Biochemist: The starting design is a nanobody, numbered sequentially along its chain: QVQLVESVGGLVQPGDSLRLSCAASGPTSSIRVTAWFRQVPGKEREFVSHIFREGFTDYADSVEGRFTISRDSAKRTVYLQMNTLAPEDTAAYYCAASTRRGGRWRSEDFYDSWGQGTLVTVSS

Its target is a DUF493 domain-containing protein from a Calditrichota bacterium, or possibly one domain of it: MNKKIEDAKIEYPCTWDYKVIGSNYKNVENAIKSILSEKKYTSKKSNMSSKGTYVSVSVSLVVENEDIRNKIFNDLKQHENIKMVL

Predicted structure:
């Protein structure tokens, strides 16, 4: 992620989208709930890849600043049930 | 740089189907997300659907189940199959692409390349 370019263009608070990918919807949704905890967010199942190997959940929430945005990204990326965050 | 050209839209009846295409040229390997937006005159552009380079897709609630986004990588073309069209689907449809990582895929300001738009009219 190119932090400098995105920071210069982003006004906070703003709605930010994550696409969270793993092997199992239940595990991915539980990980999202655990990491976002009491934050207000929306989530929606996305279509699986054409190979059917992975599942995807789209997550949207208002982030107050870049630090919170990056912490959420990193927490999602590091979770054992999450393979990729887009 | 990246250039996007939508197919011709049309005038259709309620319940009809229509398929739009978006042909990409230029440095298309840098595209991470291709999306469709639509705009009713006097309103802001609204997100319709997107497809990631990895093949993941999503849809606005208003079109899910009726519209399908797909890609033919050999032709560098993204399609929007619109089924069960209704008068509320009348709009100018725009293809958009982004080379950016992460972000605001439902927001028009995330996309750095846009087609000219194509009008779809569903008679009332």
């Amino acid at each position: 992620m190119n932090k400098k370019i995105e920071d210069a263009k982003i006004e906070y608070p703003c709605t930010w989208d994550y696409k969270v990918i793993g092997s199992n919807y239940k595990n991915v949704e539980n990980a999202i709930k655990s990491i976002l905890s009491e934050k207000k967010y929306t989530s929606k199942k996305s279509n699986m890849s054409s190979k059917g190997t992975y599942v995807s959940v789209s997550v949207s929430l208002v982030v107050e600043n870049e630090d919170i945005r990056n912490k959420i990204f990193n927490d999602l990326k590091q979770h054992e049930n999450i393979k990729m965050v887009l | 740089q990246v250039q996007l050209v939508e197919s011709v839209g049309g005038l259709v009846q309620p319940g009809d189907s229509l398929r739009l295409s978006c042909a990409a040229s230029g440095p298309t390997s840098s595209i991470r997300v291709t999306a469709w937006f639509r705009q009713v005159p006097g309103k802001e552009r609204e997100f319709v659907s997107h497809i990631f380079r990895e093949g993941f897709t999503d849809y606005a609630d208003s079109v899910e189940g009726r519209f399908t986004i797909s890609r033919d990588s050999a032709k560098r073309t993204v399609y929007l199959q619109m089924n069960t069209l209704a008068p509320e689907d009348t709009a100018a449809y725009y293809c958009a692409a982004s080379t950016r990582r992460g972000g605001r895929w439902r927001s028009e300001d995330f996309y750095d390349s846009w087609g000219q738009g194509t009008l779809v009219t569903v008679s009332s």

How does the nanobody sit?

Structural biologist: CDR2 and CDR3 lie against the target's strands and an adjoining loop. The binder's H50, F52, F56 and W105 gather around target K19, while its D58, D61 and E64 form salt bridges with target K44. All structures and outcomes here are computed, and none has experimental confirmation.

Biochemist: Each trial mutates the parent, the best design so far. In CDR3, G102 only grazes target W16 and L86. What does G102->Y do?

Structural biologist: Predicted binding is essentially unchanged, so the parent stays. The tyrosine rests against target F73 and L86, and binder R104 reaches target T15. However, binder G103 loses its backbone hydrogen bond to target D17, and W105 leaves target L86. Gains and losses may cancel.

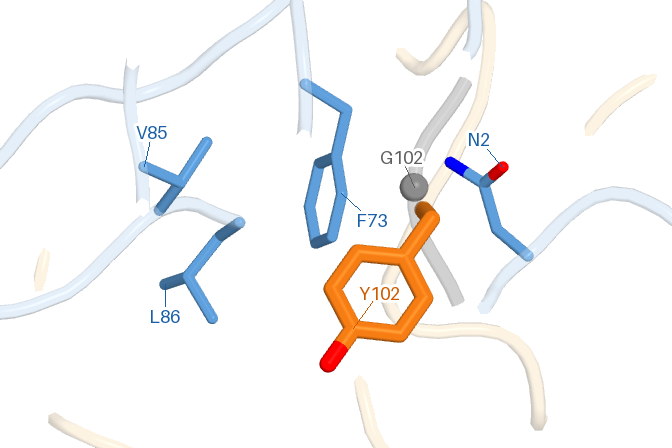
G102->Y is shown near target F73, V85 and L86, with the old side chain gray, the new one orange and target residues blue. Only one of the repeated predictions is pictured each time, with dashes for its possible hydrogen bonds; the description keeps to bonds found in a majority of the models.

Biochemist: H50 in CDR2 hydrogen-bonds to target K19. What about H50->W?

Structural biologist: That is predicted to impair binding, and it is dropped. The complex has no reliable placement, so I can only suggest that tryptophan is too bulky beside the lysine.

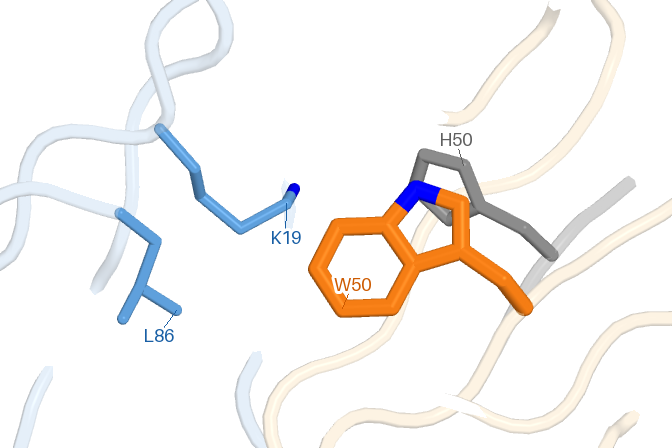
H50->W is shown with target K19 and L86.

Biochemist: How about F56->M/D58->I/G102->F? F56 lies against target K19, I21, S49, Y54 and S56. D58 pairs with target K44 and hydrogen-bonds to target S58, and G102 makes only glancing contact.

Structural biologist: Together they are predicted to impair binding, with no dependable pose, and none is kept. Losing the ring at 56 or the charge at 58 could matter, but this trial cannot separate the mutations.

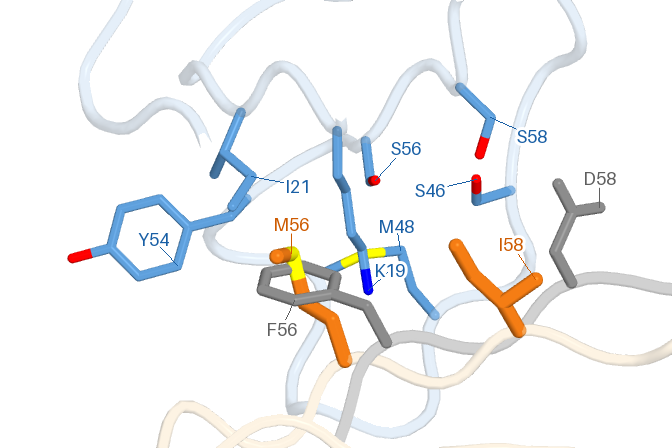
F56->M and D58->I are shown with target K19, I21, S46, M48 and S58.

Biochemist: And D58->W alone, replacing that partner of target K44 and S58?

Structural biologist: The mutation is predicted to impair binding, so aspartate stays. The docking becomes uncertain. A large, uncharged ring probably suits this patch of lysines and serines poorly.

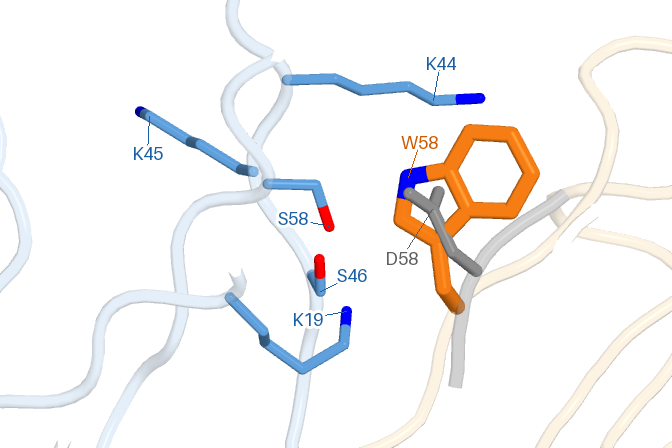
D58->W is shown with target K19, K44, S46 and S58.

Biochemist: Take F52->Y/F56->L/Y59->F, all in CDR2. F52 touches target K19 and L86, F56 covers the patch around target I21, and Y59 has a backbone hydrogen bond with target K44.

Structural biologist: These look conservative, yet they are predicted to impair binding and are discarded. No trustworthy arrangement emerges. Leucine may cover less surface than the ring at 56, though any of the three could contribute.

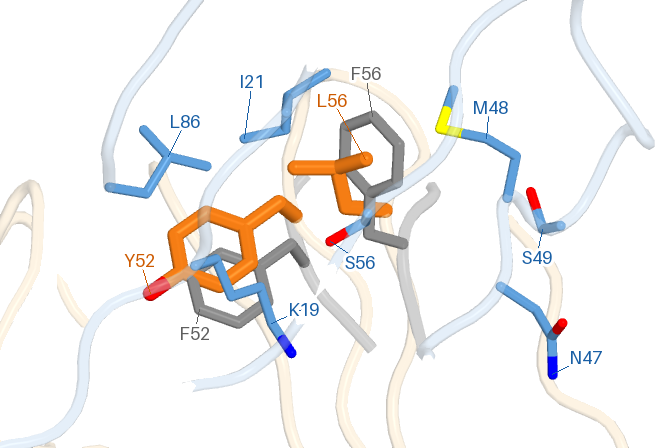
F56->L and F52->Y are shown with target K19, I21, S56 and L86.

Biochemist: T57 in CDR2 hydrogen-bonds to target N47, both backbone to backbone and through a side chain. What happens with T57->I?

Structural biologist: Predicted binding holds about level, and the parent stands. Isoleucine keeps the backbone bond and leans on target N47 and S49, while binder D58 gains a hydrogen bond to target S46. The threonine hydroxyl appears dispensable.

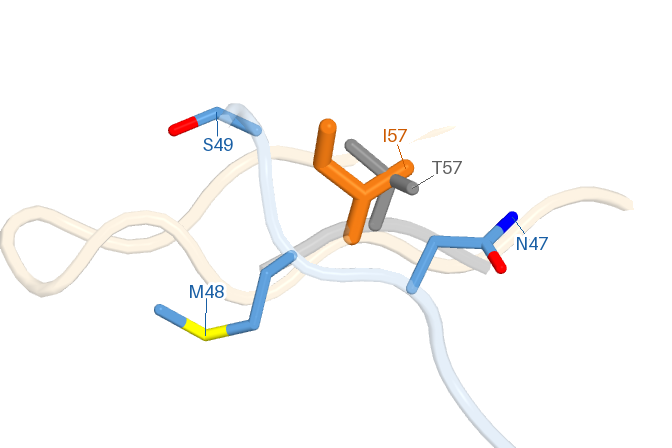
T57->I is shown with target N47, M48 and S49.

Biochemist: What about F52->Y by itself, where the ring meets target K19 and L86?

Structural biologist: It makes little difference to predicted binding and is not adopted. Tyrosine keeps those contacts. In CDR3, R101 gains a hydrogen bond to the backbone of target V85, and W105 trades target Y18 and L86 for S58, while G103 loses its bond to target D17. This suggests that F52->Y alone does not explain the earlier triple's decline.

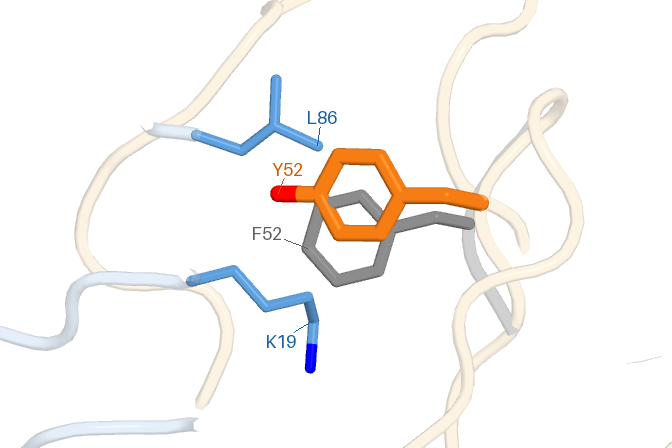
F52->Y is shown with target K19 and L86.

Biochemist: R106 in CDR3 just brushes target D17 and S58. How does R106->Y fare?

Structural biologist: It is predicted to improve binding greatly, and this becomes the parent. The tyrosine settles against target D17. Arginine might seem the natural partner for an aspartate, but it formed no steady salt bridge. A ring probably fits this strand surface better, and removing a positive charge near target K19 may help.

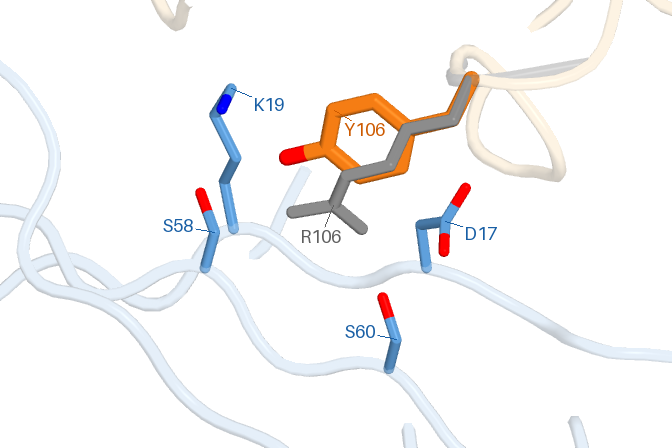
R106->Y is shown with target D17, K19, S58 and S60.

Biochemist: In this parent, D58 pairs with target K44, touches target S46 and hydrogen-bonds to target S58. What does D58->P do?

Structural biologist: Proline is predicted to impair binding severely and is rejected. The binder has no well-defined position. The carboxylate is gone, and proline may also distort the backbone between binder residues 57 and 59, which both bond to the target.

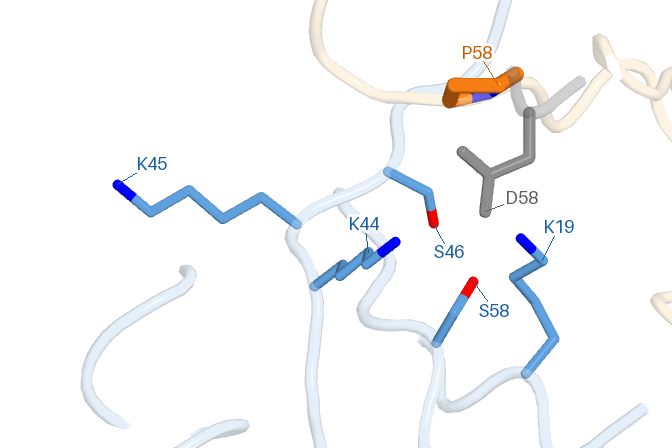
D58->P is shown with target K19, K44, S46 and S58.

Biochemist: Back to H50 and its hydrogen bond with target K19. What about H50->D?

Structural biologist: This one is predicted to improve binding, giving a new parent. D50 itself has no persistent target contact. Binder G55 gains a backbone hydrogen bond to target S49, and D58 gives up target K44, pairing with K19 instead. A smaller, acidic residue may let CDR2 resettle, but the contacts do not clearly explain the gain.

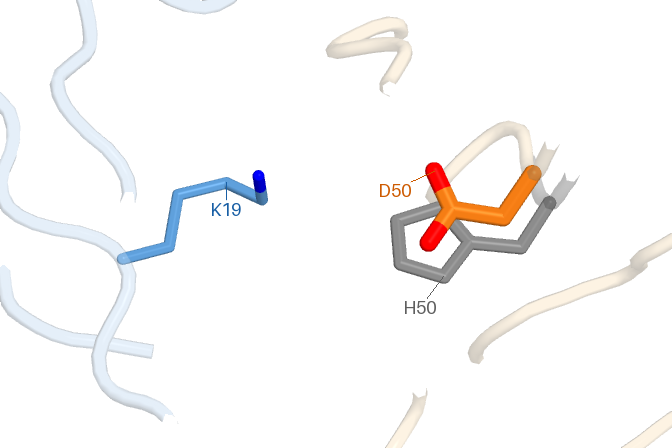
H50->D is shown with target K19.

Biochemist: So D58 now has a salt bridge to target K19, plus hydrogen bonds to target S46 and S58. And with D58->L?

Structural biologist: The swap is predicted to impair binding sharply, with no credible pose, so it is dropped. Leucine is near aspartate in size but can make none of those polar interactions, which points to chemistry as the likely problem.

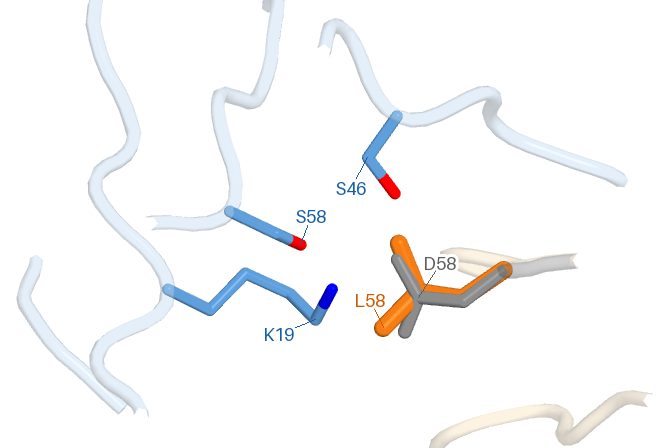
D58->L, laid onto the parent's pose, is shown with target K19, S46 and S58.

Biochemist: F56 currently nestles against target K19, I21, M48, S56 and L86. What comes of F56->E?

Structural biologist: Glutamate is predicted to impair binding heavily, and phenylalanine stays. E56 still touches target K19, I21 and M48 but loses S56 and L86, and it forms no salt bridge with the lysine. Binder Y106 gains a hydrogen bond to target S58, apparently too little to compensate. This largely hydrophobic patch seems to favor a broad ring over a charge.

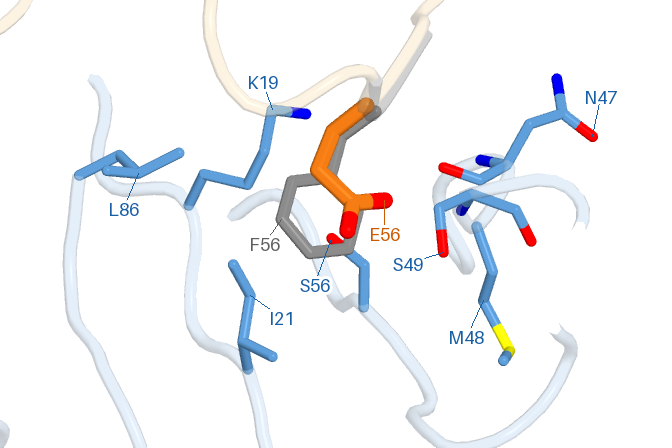
F56->E is shown with target K19, I21, M48, S56 and L86.

Biochemist: Consider D50->H/T57->I/G102->Y. D50 has no lasting contact, T57 bonds through its backbone to target S46 and N47 and touches S49, and G102 skims target W16.

Structural biologist: The combination is predicted to improve binding and becomes the parent. H50 again hydrogen-bonds to target K19 and also lies against it. I57 keeps the backbone bond to target N47 and contacts N47 and S49, while Y102 covers target F73 and L86. Binder R104 adds target T15, and W105 adds target S58.

The mutations at 57 and 102 were each neutral in the starting design, and this trial reverses an earlier gain at 50. Their effects probably depend on context, so none can take the credit alone.

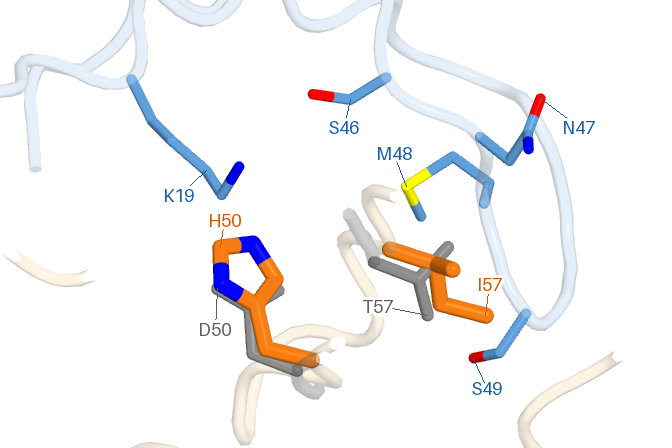
T57->I and D50->H are shown with target K19, S46, N47 and S49.

Biochemist: What about Y59->Q/R101->Q/Y102->N? Y59 has its backbone bond to target K44, R101 hardly reaches target L86, and Y102 sits on target F73 and L86.

Structural biologist: That set is predicted to impair binding and is not kept. Q59 preserves the backbone bond and Q101 contacts target L86, but N102 only grazes target F73, V85 and L86. Binder D58 also loses its bond to target S46. Reduced hydrophobic cover at 102 is a plausible cause, though it is not isolated.

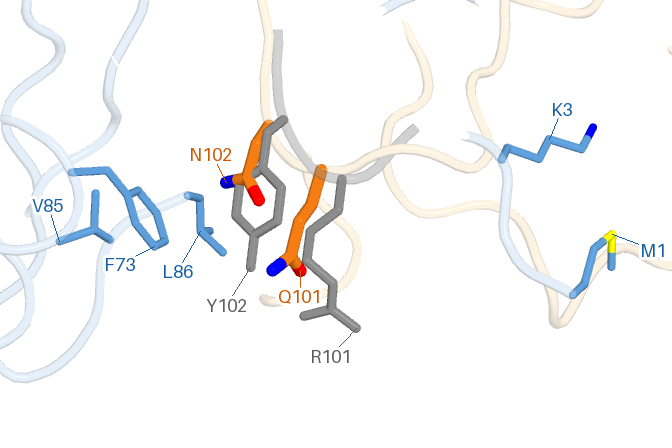
Y102->N and R101->Q are shown with target F73, V85 and L86.

Biochemist: The parent's D58 still engages target K19, S46 and S58. How does D58->S do?

Structural biologist: It is predicted to impair binding greatly, so the parent stays. Serine hydrogen-bonds to target K19 and S58, but the salt bridge and the bond to S46 disappear. Polarity without charge seems insufficient here.

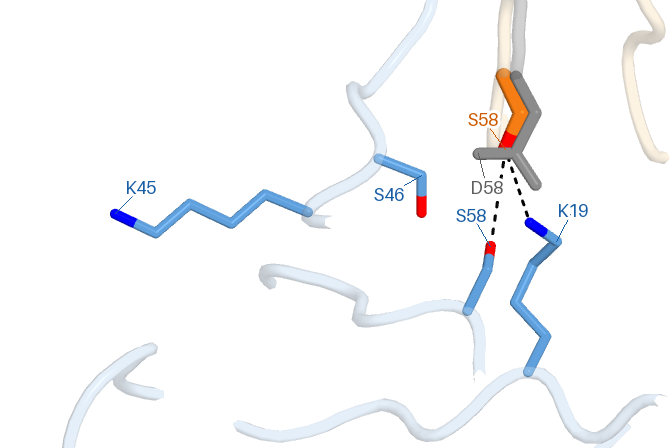
D58->S is shown with target K19, S46 and S58.

Biochemist: And D58->E/Y102->G/R104->L? D58 has those same partners, Y102 covers target F73 and L86, and R104 lies along target T15 and W16.

Structural biologist: They are predicted to impair binding substantially and are discarded. E58 keeps target K19 and S58 and touches K44, but loses S46. G102 leaves target F73 and L86. L104 keeps target W16 and gains a backbone bond to D17, but loses T15. Binder Y106 loses its own backbone bond to target D17, and W105 shifts from target S58 to L86. Keeping the charge at 58 does not rescue this set, but the cost could arise at any of the three positions.

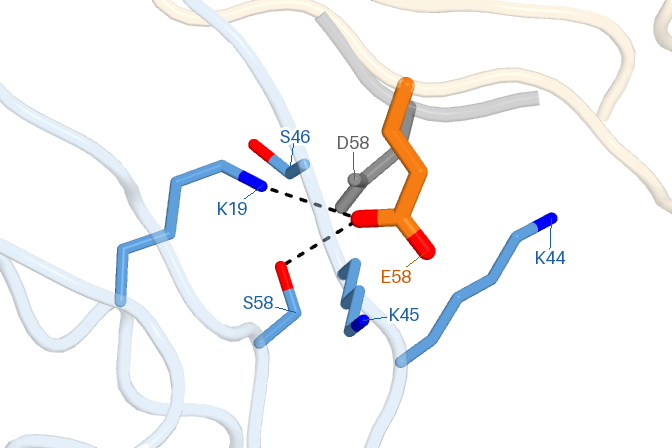
D58->E is shown with target K19, K44, S46 and S58.

Biochemist: What of E54->D/G55->E/Y106->E? E54 touches target L86, G55 bonds backbone to backbone with target S49, and Y106 lies against target D17 with a backbone bond to it.

Structural biologist: The trio is predicted to impair binding markedly, leaving the pose unresolved, and is rejected. Target D17 could repel a glutamate at 106, and position 55 may need glycine's flexibility, but neither idea is tested alone.

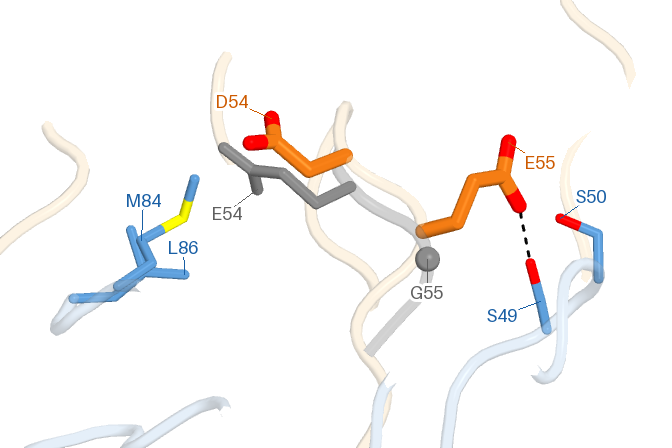
G55->E and E54->D are shown with target S49, S50, M84 and L86.

Biochemist: Which design comes out best overall?

Structural biologist: The one carrying T57->I/G102->Y/R106->Y, with histidine back at 50. Its interface is confidently modelled, and its mutations together are predicted to improve binding greatly over the start: QVQLVESVGGLVQPGDSLRLSCAASGPTSSIRVTAWFRQVPGKEREFVSHIFREGFIDYADSVEGRFTISRDSAKRTVYLQMNTLAPEDTAAYYCAASTRRYGRWYSEDFYDSWGQGTLVTVSS

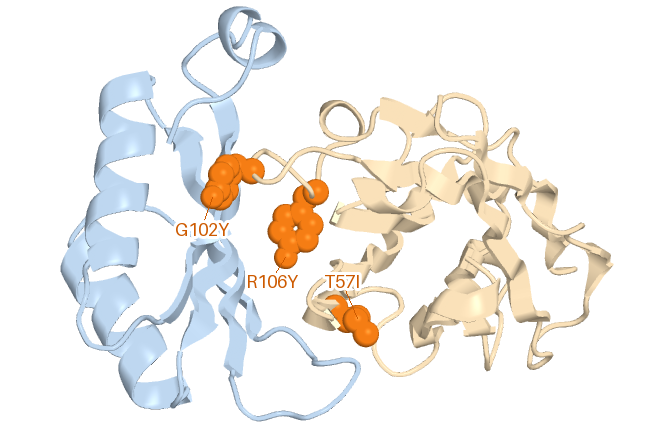
The final complex is shown with the target pale blue, the binder pale orange and side chains that differ from the start as orange spheres.

Biochemist: So what does this target want from a binder?

Structural biologist: The predictions favor aspartate at binder position 58, meeting target K19, S46 and S58, and phenylalanine at 56, over target K19, I21 and M48. Binder H50, F52 and W105 complete the surroundings of that lysine, with tyrosine tolerated at 52. Backbone bonds from binder 55, 57 and 59 hold target S49, N47 and K44, and framework D61 and E64 supply negative charge for K44.

In CDR3, they most clearly favor tyrosine at 106, against target D17. Tyrosine at 102, over target F73 and L86, and isoleucine at 57 are favored only as part of a combination. Position 50 accepts histidine or aspartate, depending on context. The things to avoid are tryptophan at 50, glutamate at 56 and, above all, an uncharged residue at 58.